Target, an EthD family reductase from Sphingobium sp.: MMLKIMSMLKRNDDMTLDEFRKWAQLRHPRIAAEIPGLVAYKVNVCLTDDPARPYDAVNELWFESDAARVHGFAAKAGRDAAADVAAHCRTRTHLLVAELEVIRGPR

Starting binder, a nanobody: EVQLVESGGGLVQTGDSLRLSCAASGSTADILLWAWFRQAPGKQRELVARVAGSGSTDYADFAKVRFTISRDTAKQTVYLQMSSLRPEDTAVYYCAVLDLSSTYWGQGTQVTVSS

This is the structural model for those sequences.
Amino acid sequence: MMLKIMSMLKRNDDMTLDEFRKWAQLRHPRIAAEIPGLVAYKVNVCLTDDPARPYDAVNELWFESDAARVHGFAAKAGRDAAADVAAHCRTRTHLLVAELEVIRGPR
Amino acid sequence: EVQLVESGGGLVQTGDSLRLSCAASGSTADILLWAWFRQAPGKQRELVARVAGSGSTDYADFAKVRFTISRDTAKQTVYLQMSSLRPEDTAVYYCAVLDLSSTYWGQGTQVTVSS
Repeated sequence: MMLKIMSMLKRNDDMTLDEFRKWAQLRHPRIAAEIPGLVAYKVNVCLTDDPARPYDAVNELWFESDAARVHGFAAKAGRDAAADVAAHCRTRTHLLVAELEVIRGPR
Repeated sequence: EVQLVESGGGLVQTGDSLRLSCAASGSTADILLWAWFRQAPGKQRELVARVAGSGSTDYADFAKVRFTISRDTAKQTVYLQMSSLRPEDTAVYYCAVLDLSSTYWGQGTQVTVSS
């Protein structure tokens, strides 16, 4: 059964939001897209900067199953992705979620 | 939840060696990686070395020859042996533990290398 994860990130204190956005949108996905079992991946960076906000991004990841998630992060590509996040973010927190579509999305 | 206690930093001279230690406590059964990062003044945090649960190690280019990461699984402790230290190695060194969902950080230990 497919599993959805919300990945909540707060950048390191020495990064601007623009630097974080470039990393999150242009660099990190090349590493993270290689995680085995990852079937969909959306990057959602905050539109505005507020230092008091707990996160700068809330990304969405879909895995084939929970077993695929565990395997994917334990593989080299998954470890590389987690370490790349640790290099750029002081906070990395994953939530496993159940999605309910209440109103059909745009398009 | 994982708690990390770093030790072993200090002021040394060029060419000296230091061994950093990081002891973990709490829920350590599902750790993906043990890692050392460093952050020098005015620079971004950078990976120094990491070791996976499998024992597989990986190093930043600047560390490959001079630094060695190791772990003592019985003590849940990871070490960074640093040799031939240079002024550019001056930084706060952070232990990190990564599990499936979170990154946990130590408080950091200062390493200062004088010329």

Numbering runs sequentially along each chain, not by an antibody scheme. All structures and binding changes here are computed, not measured.

The site combines a helical face, including target F73, R79, A82 and A86, with a strand carrying R92 and H94. The binder's CDR3 backbone hydrogen-bonds to that strand, while side chains from all three CDRs and the framework lie against the helices.

## Step 1: L98Q

Binder L98, in CDR3, rests on target A82. L98Q renders the binder far less potent in the prediction, and no reliable pose emerges. A polar amide probably suits this alanine surface poorly. The starting design remains the running best.

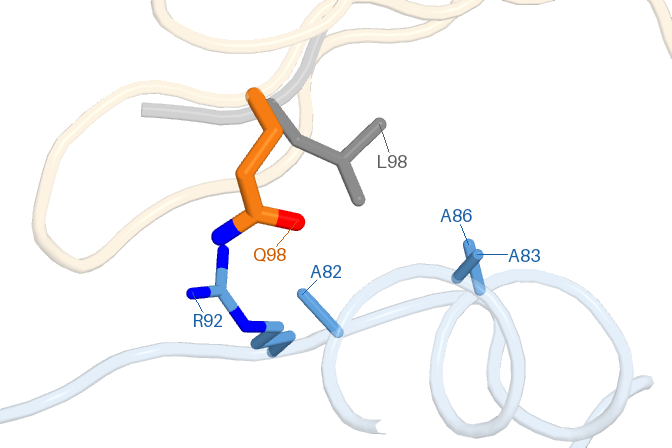
L98Q overlaid on the earlier pose near target A82, A83 and A86, with the old side chain gray, the new one orange and target residues blue. Throughout, dashed lines are the polar contacts of just the one model drawn; only those that persist from model to model count as bonds in the text.

## Step 2: A52S+S101D

Binder A52, in CDR2, touches target R79, and S101, in CDR3, pairs its backbone with that of target H94. The binder carrying A52S+S101D outperforms the running best in predicted binding, so both swaps carry forward. The old contacts persist, while D101 adds a salt bridge to target R69 and leans on H94. These additions may explain the gain, though neither swap is tested alone here.

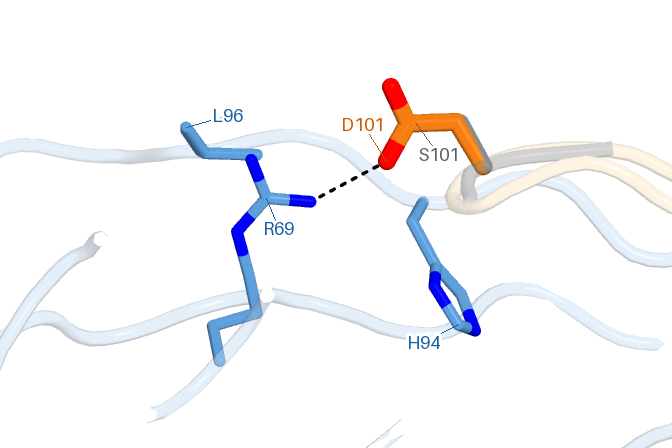
S101D with target R69, H94 and L96.

## Step 3: L98R+D99E+L100F+D101P

In CDR3, L98 touches target A82 and A86, D99's backbone bonds to R92, L100 rests on V70 and F73, and D101 bridges to R69. Here's what the set does: it sharply lowers predicted affinity. The binder cannot be placed reliably. Arginine facing alanines is one suspect, and proline, which has no backbone NH for strand pairing, is another.

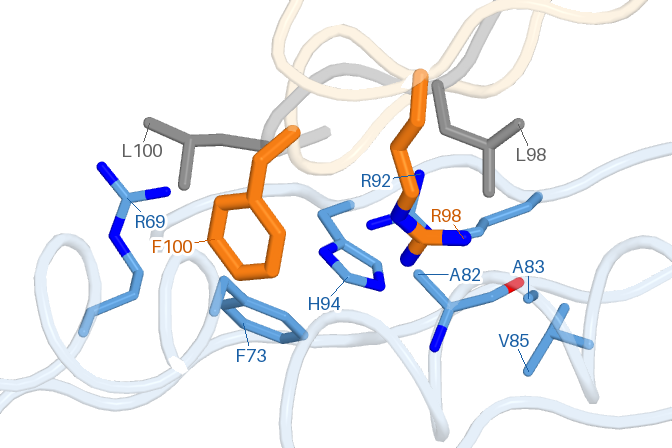
L100F and L98R overlaid on the earlier pose near target F73, A82 and R92.

## Step 4: L100F

Binder L100 lies against target V70 and F73, its backbone bonded to R92 and H94. As I read the prediction, L100F is a large loss for binding. F100 keeps those contacts and reaches target A74, while binder R50 stops packing against target D80. The ring may be too bulky in this orientation, but the contacts do not explain so large a drop.

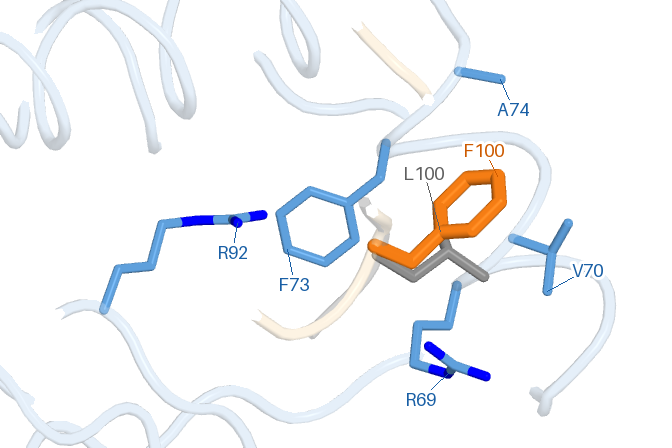
L100F with target V70, F73 and A74.

## Step 5: L100F+S102A

The same ring is paired with a swap at binder S102, whose backbone bonds to target R92. L100F+S102A leaves the binder far less potent in the model. A102 retains the backbone bond, and F100 again meets target V70, F73 and A74. Given step 4, phenylalanine is the likely cause.

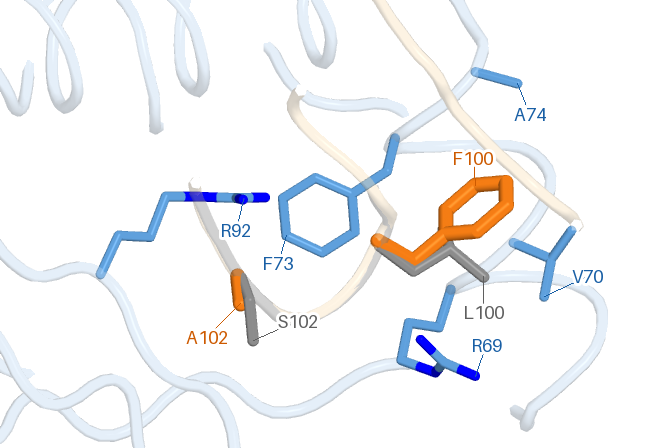
L100F and S102A with target V70, F73, A74 and R92.

## Step 6: D99T

Binder D99 contacts target R92 through its backbone. With D99T, the binder is predicted to outperform the running best, and the swap is kept. T99 makes the same bond. Elsewhere, binder L98 gains target A83, while binder L32 and R45 lose contacts with target A74 and D14, respectively. The benefit may be indirect, through how the loop settles.

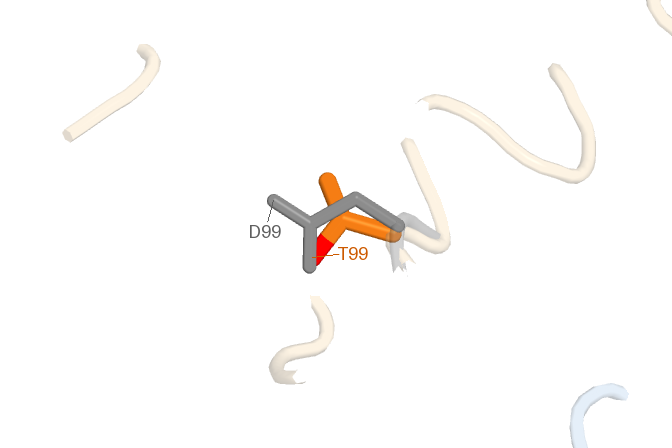
D99T, with no target residue close enough to draw.

## Step 7: L32I+L33M

In CDR1, L32 touches target F73 and L33 touches target R79. The effect of L32I+L33M is to keep predicted affinity about unchanged, and the pair is not adopted. I32 stays on F73, and M33 extends to target A82 and A83, but binder L98 loses A83 and A86. Packing seems to be redistributed rather than added.

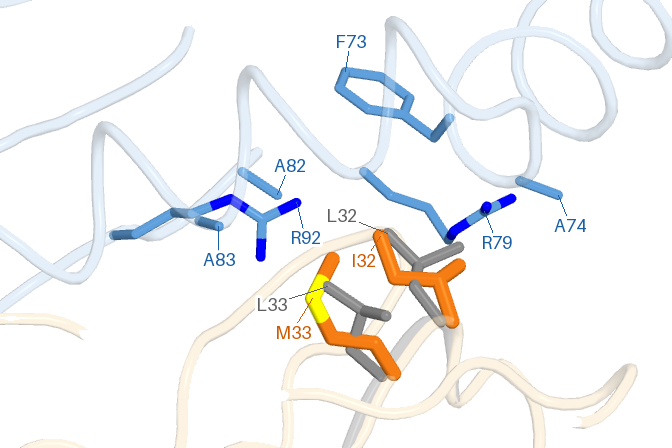
L32I and L33M with target F73, R79, A82 and A83.

## Step 8: L32H+S56I+L98S+D101V

Binder L32 sits on target F73, S56 in CDR2 grazes R79, L98 covers A82, A83 and A86, and D101 pairs with R69. The way I see it, this set is a large loss for modelled binding. There is no dependable pose to inspect. A polar residue at 98 echoes step 1, although the other swaps may share the blame.

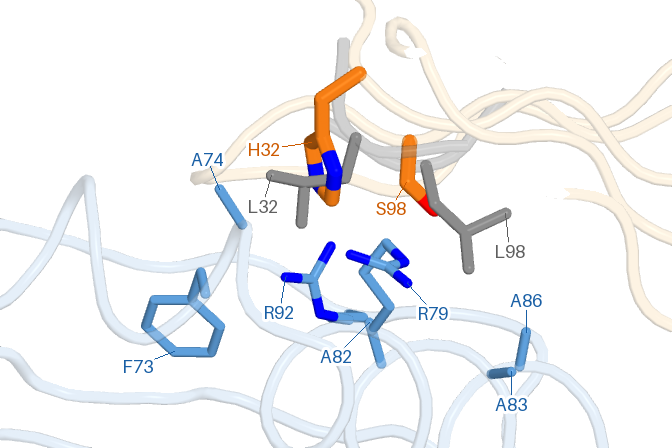
L32H and L98S overlaid on the earlier pose near target F73, A82, A83 and A86.

## Step 9: L98I+D101R

Binder L98 covers the three target alanines, and D101 holds the salt bridge to target R69. L98I+D101R renders the binder neither clearly more nor less potent in the prediction, so the running best stands. I98 covers the same alanines. R101 brings a like charge near R69 but keeps the H94 backbone bond and touches target L96. Either the bridge matters little or other changes offset its loss.

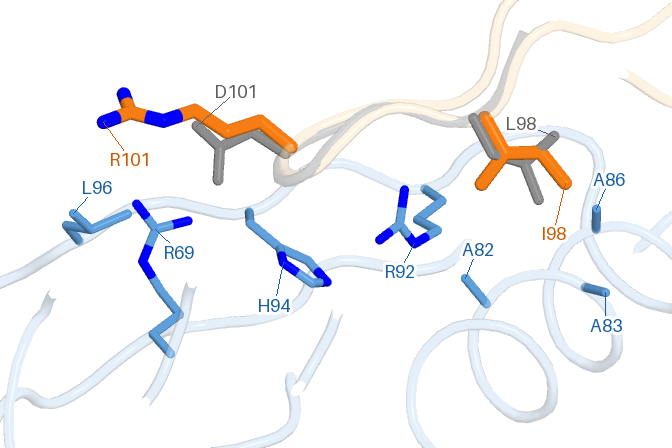
D101R and L98I with target R69, A82, A86 and L96.

## Step 10: L98W+T99D+D101S+S102D

Binder L98 faces the alanine patch, T99 and S102 make backbone bonds to target R92, and D101 engages R69 and H94. The binder carrying these swaps falls far below the running best in predicted binding. Its placement is uncertain. Tryptophan may be too large for the patch, but its effect is not isolated.

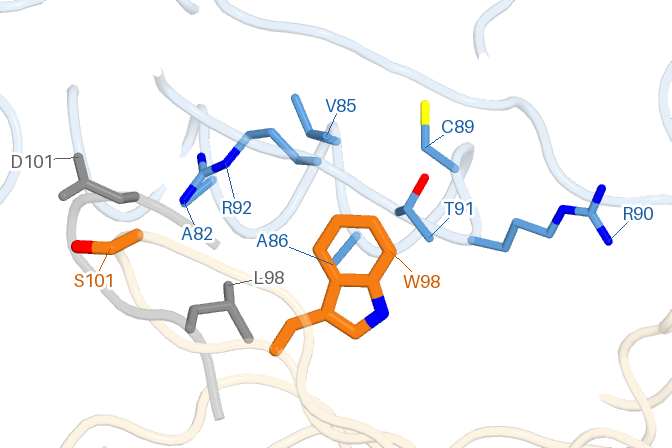
L98W and D101S with target A82, V85, A86 and R92.

## Step 11: R50L+L98M+L100F+T103D

Binder R50, in CDR2, bridges to target D80 but sits near the like charge of K76. In CDR3, L98 covers the alanines, L100 touches target V70 and F73, and T103 pairs backbones with R92. Here's what the combination does: it raises predicted affinity, and all four swaps carry forward.

L50 rests on target R79, M98 touches A82, and D103 forms a salt bridge with R92. F100 lies among target I5, R69, H94 and L96, a different position from the one it takes in steps 4 and 5. Framework R45 gains hydrogen bonds to target N12 and the backbones of A86 and C89. Binder D101 loses its R69 bridge, and L32 and S52 ease away from target F73 and R79. The accompanying swaps may let the ring find a better pocket, but none can be credited alone.

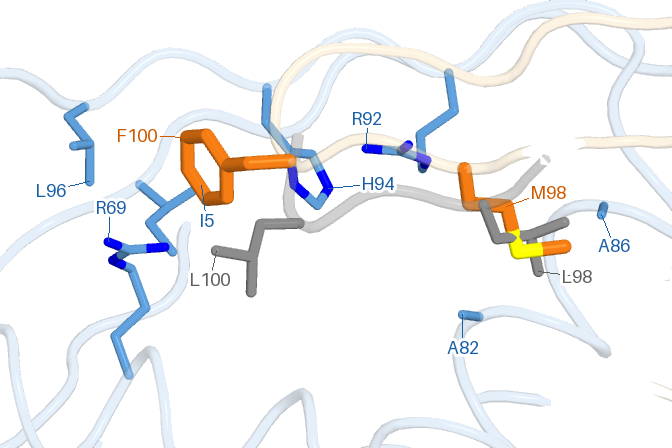
L100F and L98M with target I5, R69, A82, H94 and L96.

## Step 12: S52E

Binder S52 now only brushes target R79. To my eye, S52E is a large loss for predicted binding. E52 does form a salt bridge with R79, but binder F100 leaves target I5, H94 and L96 for V70. The new charge pair plausibly comes at the expense of the ring's packing.

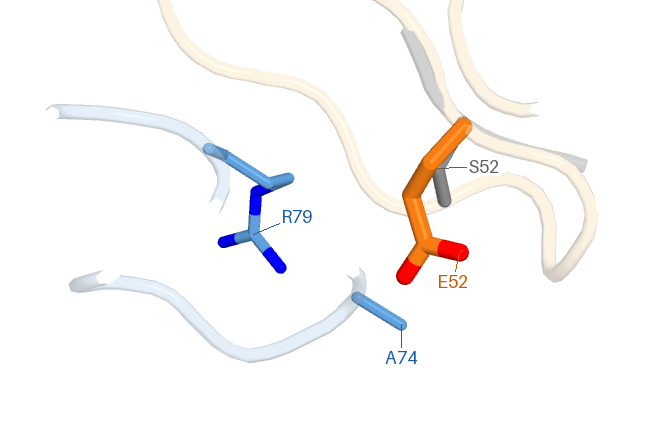
S52E with target A74 and R79.

## Step 13: D101Y+S102W

Binder D101 and S102 make backbone bonds to target H94 and R92. D101Y+S102W renders the binder much less potent in the model. The pose shifts and both bonds disappear: Y101 meets target F73, A82 and H94, while W102 touches A82 and bonds to the F73 backbone. Framework F37 loses target A86 and A87. The two large rings seem to draw the loop off the strand.

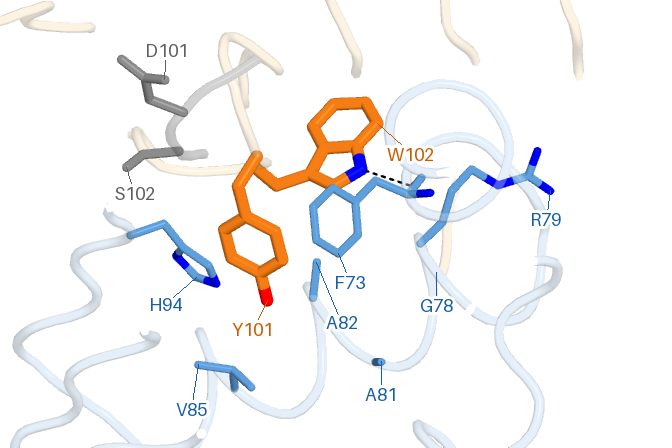
D101Y and S102W near target F73, A82 and H94, with the old binder overlaid on the new pose.

## Step 14: L50I+D58N+T99H+S102Y

In CDR2, L50 rests on target R79 and D58 bridges to K76 and R79. Binder T99 and S102 bond to target R92. This variant is predicted to underperform the running best by a wide margin. I50 and N58 scarcely reach the target. H99 keeps its bond, Y102 trades its own for contact with target T93, and F100 moves toward V70 and F73. Both the lost bridges and the displaced ring could contribute.

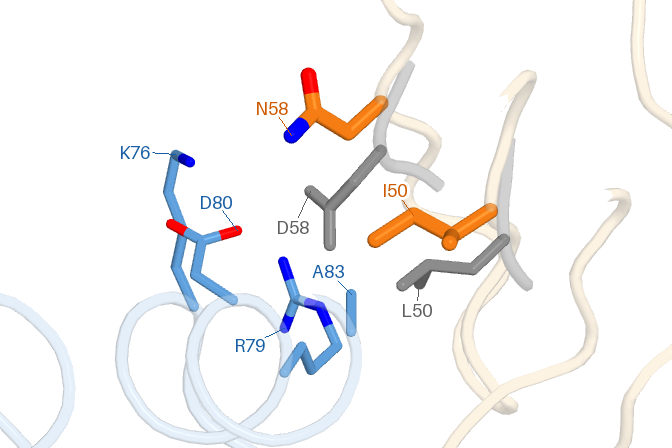
D58N and L50I with target K76, R79, D80 and A83.

## Step 15: F100Q

Binder F100 nestles among target I5, R69, H94 and L96. What F100Q does is lower the computed affinity. Q100 keeps the backbone bonds and hydrogen-bonds to R69, but the ring's packing is gone, as is binder R45's bond to target C89. The polar contact apparently cannot replace that packing.

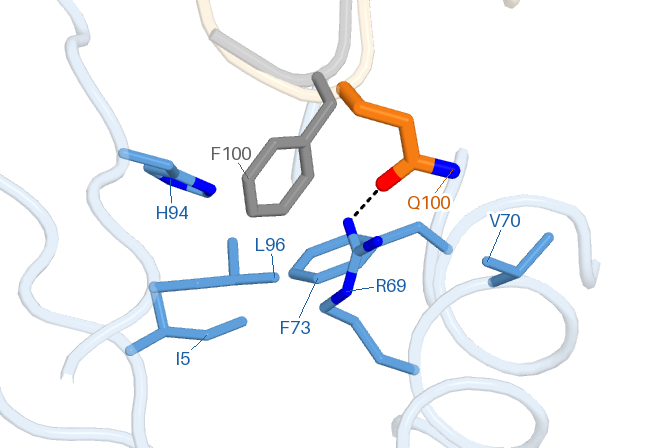
F100Q with target I5, R69, H94 and L96.

## Step 16: D101S

Binder D101 now holds target H94 backbone to backbone. The way I see it, D101S is roughly a non-event for predicted binding, and D101 stays. Serine makes the same bond, which suggests that the carboxylate adds little once the R69 bridge is absent.

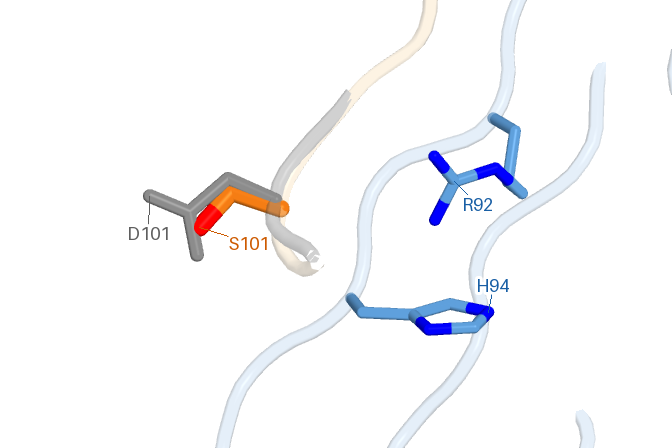
D101S with target R92 and H94.

## The resulting design

The overall best comes from step 11: EVQLVESGGGLVQTGDSLRLSCAASGSTADILLWAWFRQAPGKQRELVALVSGSGSTDYADFAKVRFTISRDTAKQTVYLQMSSLRPEDTAVYYCAVMTFDSDYWGQGTQVTVSS

It carries R50L+A52S+L98M+D99T+L100F+S101D+T103D and is predicted to bind far better than the start, with a confidently modelled interface.

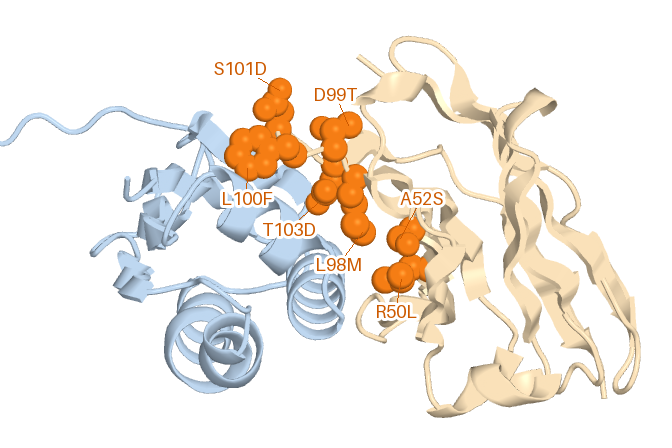
The final complex, with the target pale blue, the binder pale orange and side chains that differ from the start as orange spheres.

## What this target wants

The predictions favor a CDR3 whose backbone at 99 to 102 bonds to target R92 and H94, with threonine over aspartate at 99. Binder 98 suits a medium-sized hydrophobic side chain (leucine, isoleucine or methionine) against target A82. Binder 100 also favors a hydrophobe: leucine when facing target V70 and F73, phenylalanine when it can reach I5, H94 and L96.

Around this core, the best design sets binder D58 against target K76 and R79, D103 against R92, and L33 and L50 along R79. Framework F37, L47 and W105 cover the helix alanines, while Q39 and R45 supply hydrogen bonds.

The predictions argue against polar or very large residues at 98, paired bulky rings at 101 and 102, and a new salt bridge, like that from E52, that comes with F100 leaving its pocket.